Scientist: What surface does this antibody Fv cover?

Colleague: A patch of helices and loops on bacterial 2-hydroxy-3-oxopropionate reductase, where aromatic and charged side chains lie among exposed backbone. All structures and binding effects here are computed, not measured.

Scientist: The target sequence is: MRQGGAGAGQHTKMCNQIAIATNMIGVCEAMAYAKRAGLDPFKVLESIAKGAAGSWSLSNLAPRMLSGDFAPGFYVKHFIKDMKIALEEAERMNLPLPGLALAKQLYEELAQAGEENSGTQALYKRYVKA

The starting binder is: VH: DVQLQESGPSLVKPSQTLSLTCSVTGDSDDNNPNSWIRKFPGNRLEYMGFVEYETGGGYNPSLKSRISITRDTSKNQYYLDLNSVTTEDTATYYCANRELEYWGQGTLVTVSA VL: DIVLTQSPATLSVTPGNSVSLSCRASQSIQEALHWYQQKSHESPRLLIKYAKKQHSGIPSRFSGSGSGTDFTLSINSVETEDFGMYFCQQSFKMPYTFGGGTKLEIK

Structure prediction before any mutation:
């Protein structure tokens, strides 16, 4: 049984959000790099998804972003709120989270660009200007 | 194997609230239901909306203030409430995951006086 | 809302022949278009996701093509178990919308 699916405590939810926030940066940048390098991003995804780079976000959200599917399962605006809470809690514990801080900044910029009601995979848009 | 099962009344009177439950069985790491879809007589499909957390989410504007989709992760159950139903809400109701890859069996709800 | 227009409404085919089903979007949806089969008394079954990607377990005779506004589902060498309704669905933006369907019937 997944911990998140069993109604995990608030601290466990924060751990989840911390992990996926920085992971999404890596996913988006990897796909953007593949595209700029002239590779087929779907072939790259197929090659790396089963190895050490693998993640739920890489396997499930990268195909969406590459195909133009930016609809939410989880809103950018709500993700920013969660990251803000996690950073505040970490500050109270004297735990620096520089990766999460960067992710929050990038998502705030994304929201300011009009994507606050998009799914979190819309971070990809910052790398692949239309 | 993941199996989704809708349950609830098959007959609802106009002006009442239609309430349905979606239950999940089997292993479902990343395929938890979060969406409701309905199919009207005449084969028209309508996406109703999704839940983001235990409450909240995004709803089809056509259903606006009448719809609520919620989740109880401790019971592994997902709920649809549709208020003030009319005969136009007669349809087969499905729950599904976000990608609409796994669908429940569907449950026919008739709205009739 | 993004309108998906499917054609033809009904398609009669002799088993063994190949067919193509059309879905046209009211605006560009890039490749965020998916195809479903629904047989009588069954739930929709995902066939093709993101225009061209065959879903796991789907027979190879089903394939998809297109991008932008014009999409096609192709069925090579139709078999008797293929008859039923076929729907397209977009995930480009909320609310998700479905096409009106194409009924594939065996001649």

Numbering is sequential along each chain, not an antibody scheme. H: and L: mark the binder's heavy and light chains; target residues have no prefix.

I'm curious whether H:F50Y with L:Q30F holds the target more firmly than the start.

Colleague: No, far less firmly, by prediction. H:Phe50 in CDR-H2 rests against Pro72, Gly73 and Tyr75, and L:Gln30 in CDR-L1 against Gly68. An added hydroxyl or ring might crowd this loop, but the variant has no reliable pose to show it. The start remains the current lead.

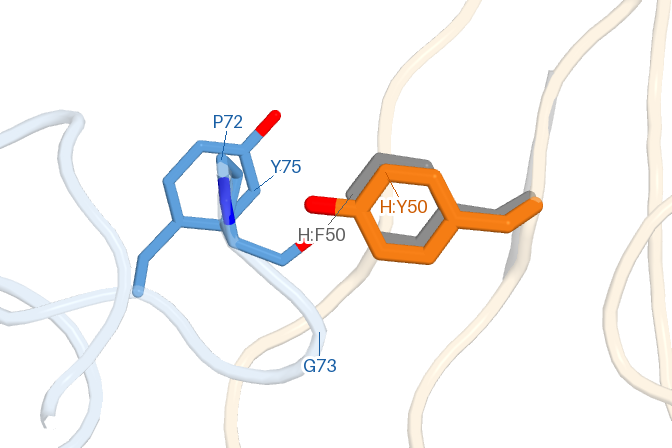
H:F50Y overlaid on the earlier pose, with the old side chain gray, the new one orange, and target Pro72, Gly73 and Tyr75 blue. Each close-up shows one of several predicted models, with close polar atoms joined by dashes; the text goes by what most predictions agree on, which may be fewer bonds.

Scientist: Are H:S28G, H:Y53L and L:A32E likely to harm binding?

Colleague: Yes, a large loss is predicted, with no dependable pose. H:Ser28 has no steady contact, but H:Tyr53 touches Lys13 and Phe74 and hydrogen-bonds to Asp82, which leucine's side chain cannot do. L:Ala32 sits against Asp69, which might repel glutamate.

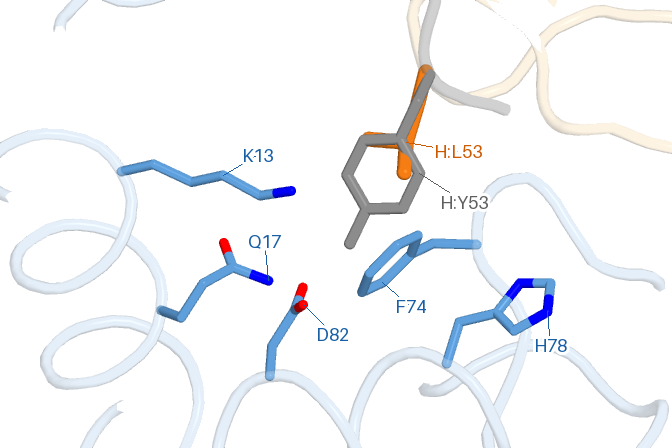
H:Y53L overlaid on the earlier pose, near Lys13, Phe74 and Asp82.

Scientist: With H:Y53L, L:Y50W and L:K53G, would the binder hold on more firmly?

Colleague: No, the predicted hold is far weaker and the placement uncertain. L:Tyr50 in CDR-L2 lies against Arg64, Ser67 and Asp69, hydrogen-bonding to the last, while L:Lys53 only grazes Phe42. Losing both tyrosine hydroxyls may be costly.

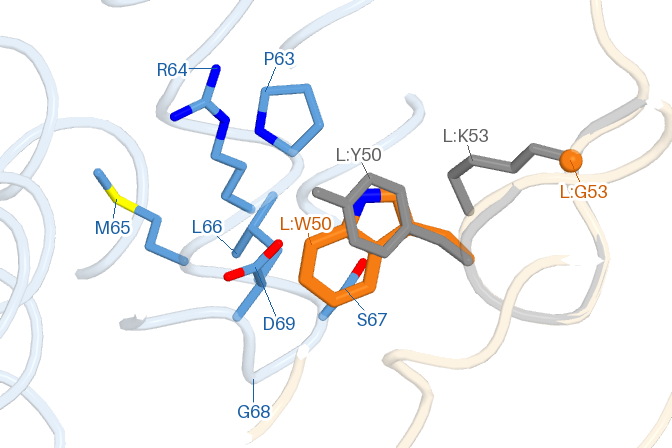
L:Y50W and L:K53G overlaid on the earlier pose, near Arg64, Ser67 and Asp69.

Scientist: Do L:Q30S and L:A32Y leave the target more tightly bound?

Colleague: No, modelled binding is far weaker. L:Ala32 comes close enough to share a backbone hydrogen bond with Ser67, so tyrosine may not fit, and serine may fall short of Gly68. No trustworthy pose confirms either idea.

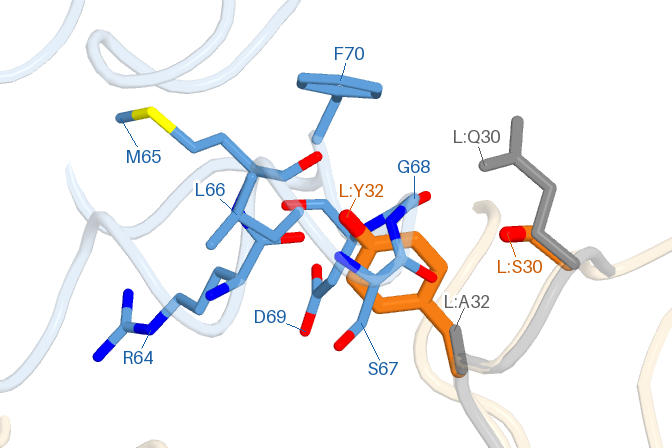
L:A32Y and L:Q30S overlaid on the earlier pose, near Ser67, Gly68 and Asp69.

Scientist: Is combining H:Y53D, L:S91I and L:Y96E likely to hurt?

Colleague: Yes, severely, in a prediction that yields no settled pose. In CDR-L3, isoleucine lacks the hydroxyl that L:Ser91 offers Asp69, and L:Tyr96, which brushes Ala71, turns acidic. Aspartate replacing H:Tyr53 might also repel Asp82.

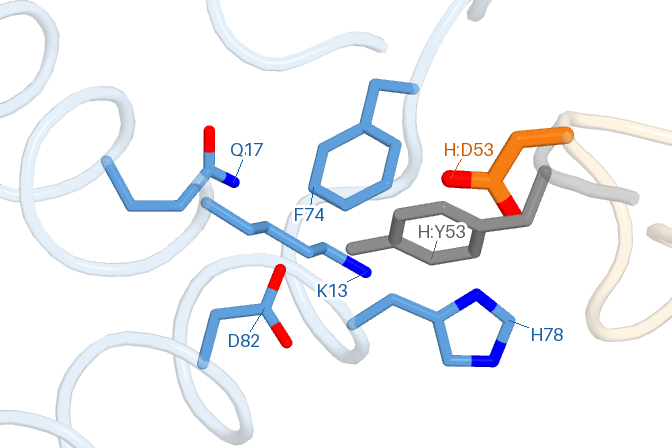
H:Y53D with Lys13, Phe74 and Asp82.

Scientist: Would H:R98F, H:E99N and L:K53R give a firmer hold?

Colleague: Yes, firmer by prediction, and this variant becomes the current lead. H:Arg98 in CDR-H3 forms a salt bridge with Asp69 but sits beside the like-charged Arg64. Phenylalanine instead nestles among Trp56, Leu61, Arg64 and Gly73, its backbone hydrogen-bonding to Arg64. H:Asn99 trades a salt bridge with Arg64 for hydrogen bonds to Asn60 and Arg64, while L:Arg53 leans on Phe42 and pairs with Glu46.

The pose shifts, bringing H:Asn32 against Trp56 and H:Pro33 against Gly73 and Phe74. Replacing repulsion with nonpolar packing plausibly helps, though no substitution can be credited alone.

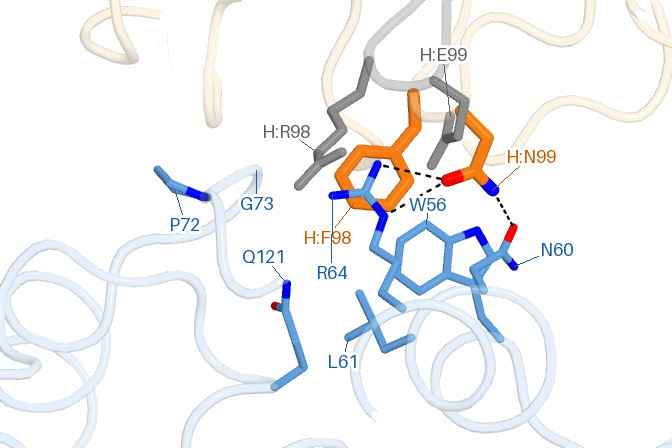
H:R98F and H:E99N with Trp56, Asn60, Leu61 and Arg64.

Scientist: I wonder whether adding H:E52D and H:F98K strengthens binding.

Colleague: No, predicted binding falls sharply, leaving the pose unresolved. H:Glu52 hydrogen-bonds to His78 and the Tyr75 backbone, perhaps beyond aspartate's reach. Lysine removes the H:Phe98 ring and would restore positive charge beside Arg64.

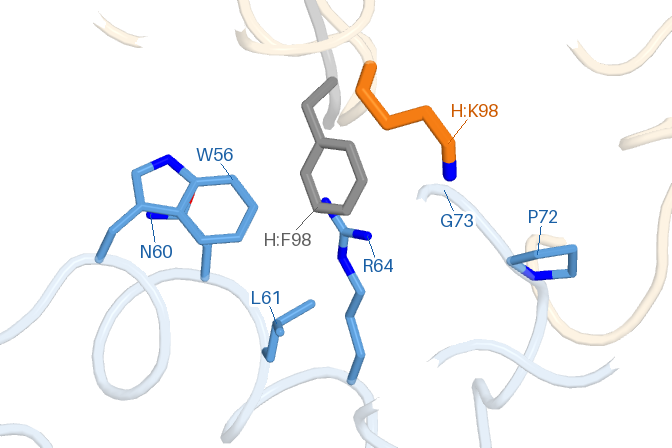
H:F98K with Trp56, Leu61 and Arg64.

Scientist: Are H:F50Y, H:Y53P and H:G57S likely to be harmful?

Colleague: Yes, a large loss is expected. Proline removes the H:Tyr53 ring from Lys13 and Phe74, along with its hydrogen bond, now to Gln17. H:Phe50 and H:Gly57 both meet Tyr75, the glycine through a backbone hydrogen bond. CDR-H2 may be distorted, but there is no reliable pose to check.

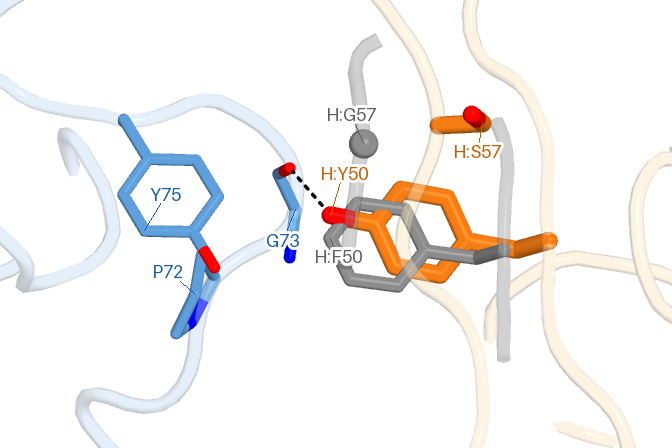
H:F50Y and H:G57S with Pro72, Gly73 and Tyr75.

Scientist: Would the binder grip better with H:N32D, L:S91W and L:M94F?

Colleague: No, its computed grip is far worse. H:Asp32 loses asparagine's hydrogen bond and packing with Trp56. L:Trp91 reaches Arg64 but gives up serine's bond to Asp69, while L:Phe94 touches Pro72 as methionine does. H:Pro33 and H:Gly57 also lose contacts, and a new bond from L:Tyr96 to the Pro72 backbone apparently cannot compensate.

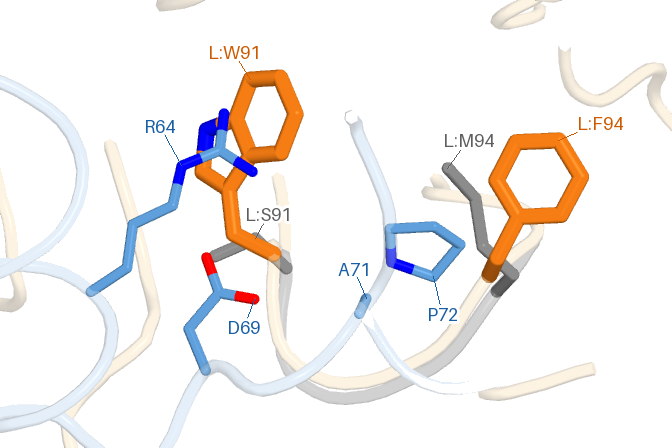
L:S91W and L:M94F with Arg64, Asp69 and Pro72.

Scientist: Do H:G57L and L:E31N improve on the current lead's hold?

Colleague: No, it is predicted to be far weaker, with no clear placement. Both original residues hydrogen-bond through their backbones, H:Gly57 to Tyr75 and L:Glu31 to Ser67. Leucine's bulk might prevent so close an approach.

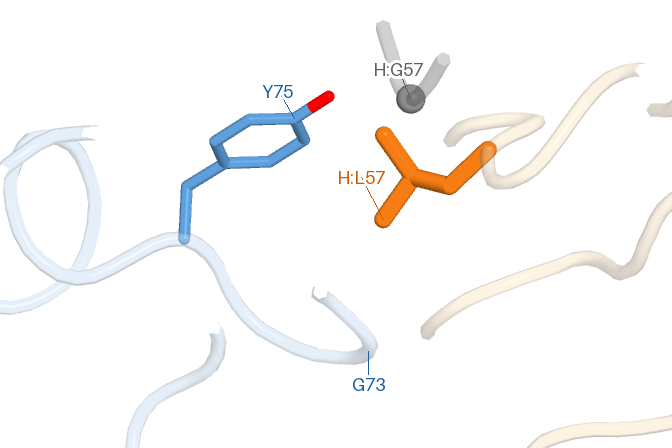
H:G57L with Gly73 and Tyr75.

Scientist: Should I expect harm from L:E31D and L:A32P?

Colleague: Yes, the predicted harm is large. L:Pro32 still meets Asp69, but L:Asp31 only skims Ser67, without the backbone bond. The contacts of L:Gln30 with Gly68 and H:Gly57 with Tyr75 also go. Proline may bend CDR-L1 out of register.

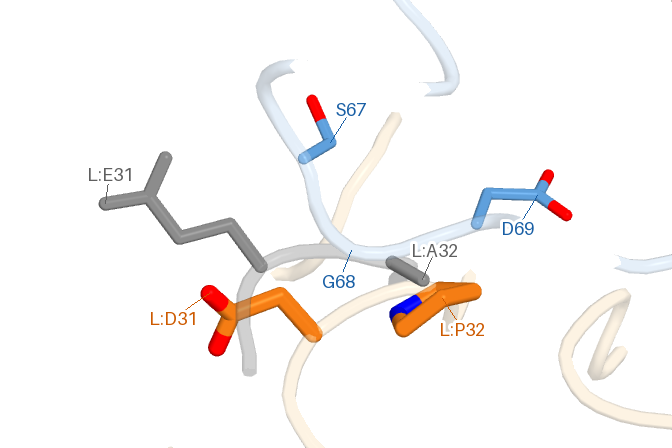
L:A32P and L:E31D with Ser67, Gly68 and Asp69.

Scientist: With H:N32V, H:P33E and L:R53P, would it hold more firmly?

Colleague: No, less firmly, as modelled. Valine stays against Trp56 but loses the hydrogen bond. H:Glu33 leaves Gly73 and Phe74, and L:Pro53 gives up Phe42 and Glu46. CDR-H3 also loses touch with Asn60, Leu61 and Gly73, suggesting that the disturbance spreads.

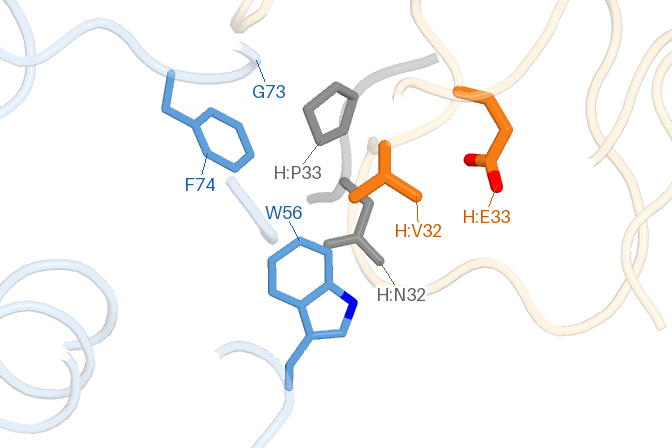
H:N32V and H:P33E with Trp56, Gly73 and Phe74.

Scientist: I'm curious whether H:F50T, H:F98A and L:F92Q tighten binding.

Colleague: No, they are predicted to loosen it greatly, and no credible pose emerges. H:Phe50 and H:Phe98 both cover the Gly73 region, and L:Phe92 rests on Gly68. Smaller or polar replacements probably leave these surfaces poorly packed.

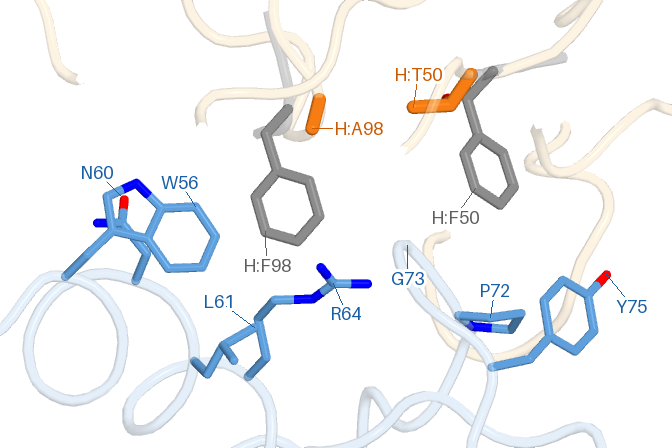
H:F98A and H:F50T with Trp56, Leu61, Gly73 and Tyr75.

Scientist: Is H:E52N with H:F98Y likely to be damaging?

Colleague: Yes, predicted binding weakens. H:Asn52 keeps Phe74 and bonds to the Gly73 backbone, but loses Tyr75 and His78. H:Tyr98 retains Arg64 and Gly73 but leaves Trp56 and Leu61, perhaps because its hydroxyl suits that nonpolar spot poorly.

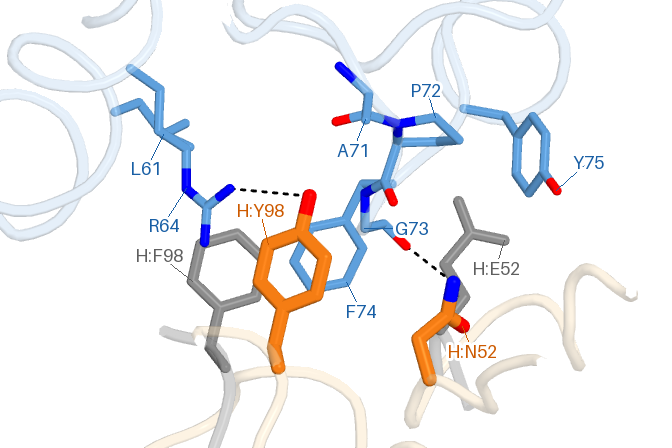
H:F98Y and H:E52N with Leu61, Arg64, Gly73 and Phe74.

Scientist: Would H:P33H and L:M94E make the hold firmer?

Colleague: Yes, the predicted hold improves, and both carry forward into the current lead. Histidine keeps proline's contacts with Gly73 and Phe74. Glutamate retains Pro72 and adds packing and a hydrogen bond with Tyr75, a natural partner for a carboxylate. H:Tyr53 gains a bond to Asn16, and L:Tyr96 one to the Pro72 backbone. Together these may outweigh the lost H:Asn32 packing against Trp56 and H:Gly57 bond to Tyr75.

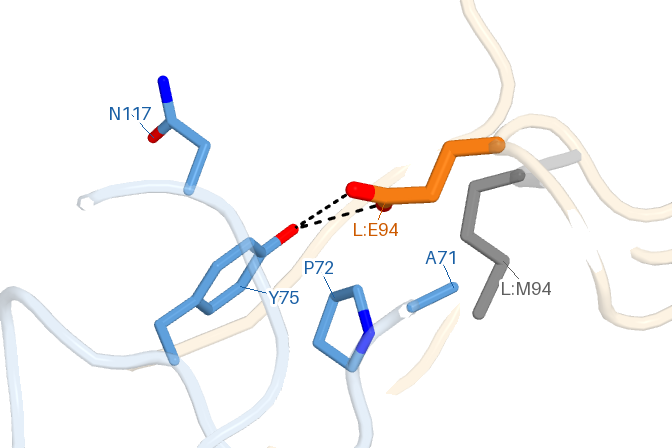
L:M94E with Pro72, Tyr75 and Asn117.

Scientist: Do H:H33I and L:F92A leave the target more firmly bound?

Colleague: No, less firmly, by prediction. Isoleucine loses Gly73 and Phe74, where a ring may fit better. L:Ala92, like the phenylalanine, only brushes the loop around Gly68. Elsewhere, L:Tyr50 lets go of Asp69 and H:Phe98 of Phe74, which may contribute.

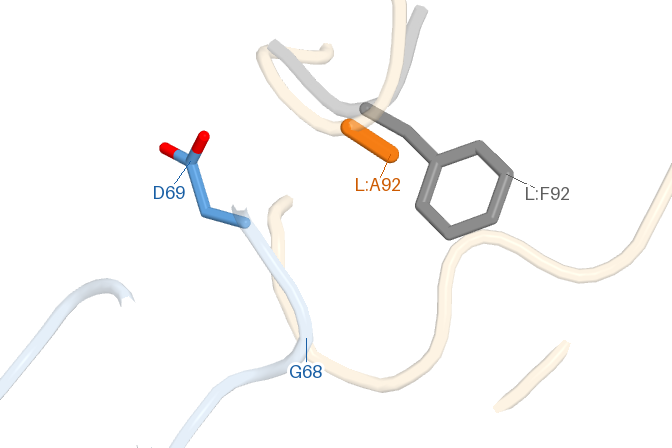
L:F92A with Gly68 and Asp69.

Scientist: Are H:G57M, H:F98W and L:E94I likely to hurt binding?

Colleague: Yes, a steep drop is predicted, without a dependable pose. Tryptophan may overfill the site by Trp56 and Leu61, isoleucine cannot keep glutamate's bond to Tyr75, and methionine adds bulk where glycine grazes Tyr75 and His78.

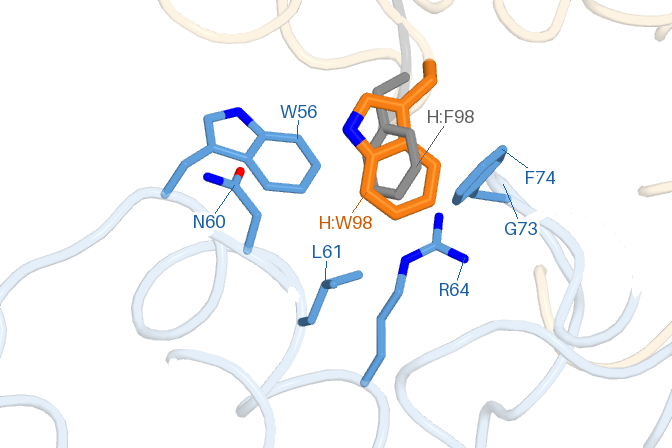
H:F98W with Trp56, Leu61, Arg64 and Phe74.

Scientist: Which design is best overall?

Colleague: The one carrying H:P33H, H:R98F, H:E99N, L:K53R and L:M94E. It is predicted to bind far better than the start, with a confidently modelled interface.

Its sequence is: VH: DVQLQESGPSLVKPSQTLSLTCSVTGDSDDNNHNSWIRKFPGNRLEYMGFVEYETGGGYNPSLKSRISITRDTSKNQYYLDLNSVTTEDTATYYCANFNLEYWGQGTLVTVSA VL: DIVLTQSPATLSVTPGNSVSLSCRASQSIQEALHWYQQKSHESPRLLIKYAKRQHSGIPSRFSGSGSGTDFTLSINSVETEDFGMYFCQQSFKEPYTFGGGTKLEIK

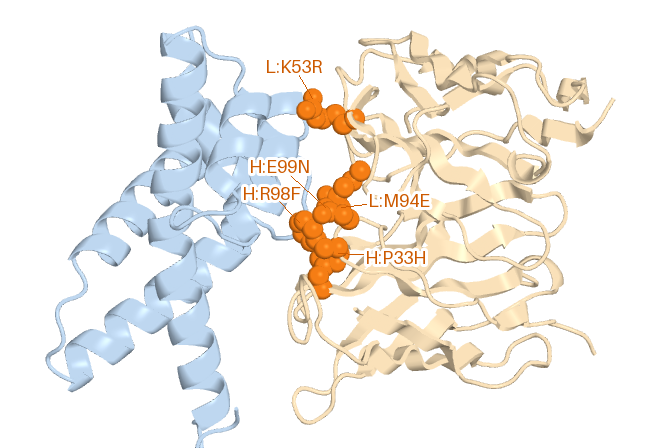
The final complex, with the target pale blue, the binder pale orange and side chains differing from the start as orange spheres.

Scientist: What does this target want from a binder?

Colleague: The predictions favor phenylalanine at H:98 against Trp56, Leu61 and Arg64, with H:Asn99 hydrogen-bonding alongside. Along Pro72 to Tyr75, they favor the rings of H:His33, H:Phe50 and H:Tyr53, plus hydrogen bonds from H:Glu52, L:Glu94 and L:Tyr96. Around Ser67 and Asp69, they favor the L:Glu31 backbone bond, a small L:Ala32, and hydroxyls on L:Tyr50 and L:Ser91. L:Arg53 covers Phe42.

They argue against positive charge or larger rings at H:98, shorter side chains at H:52, losing the ring at H:53, and bulk at H:57, L:32 or L:91. Because every variant combines substitutions, each of these preferences remains an inference.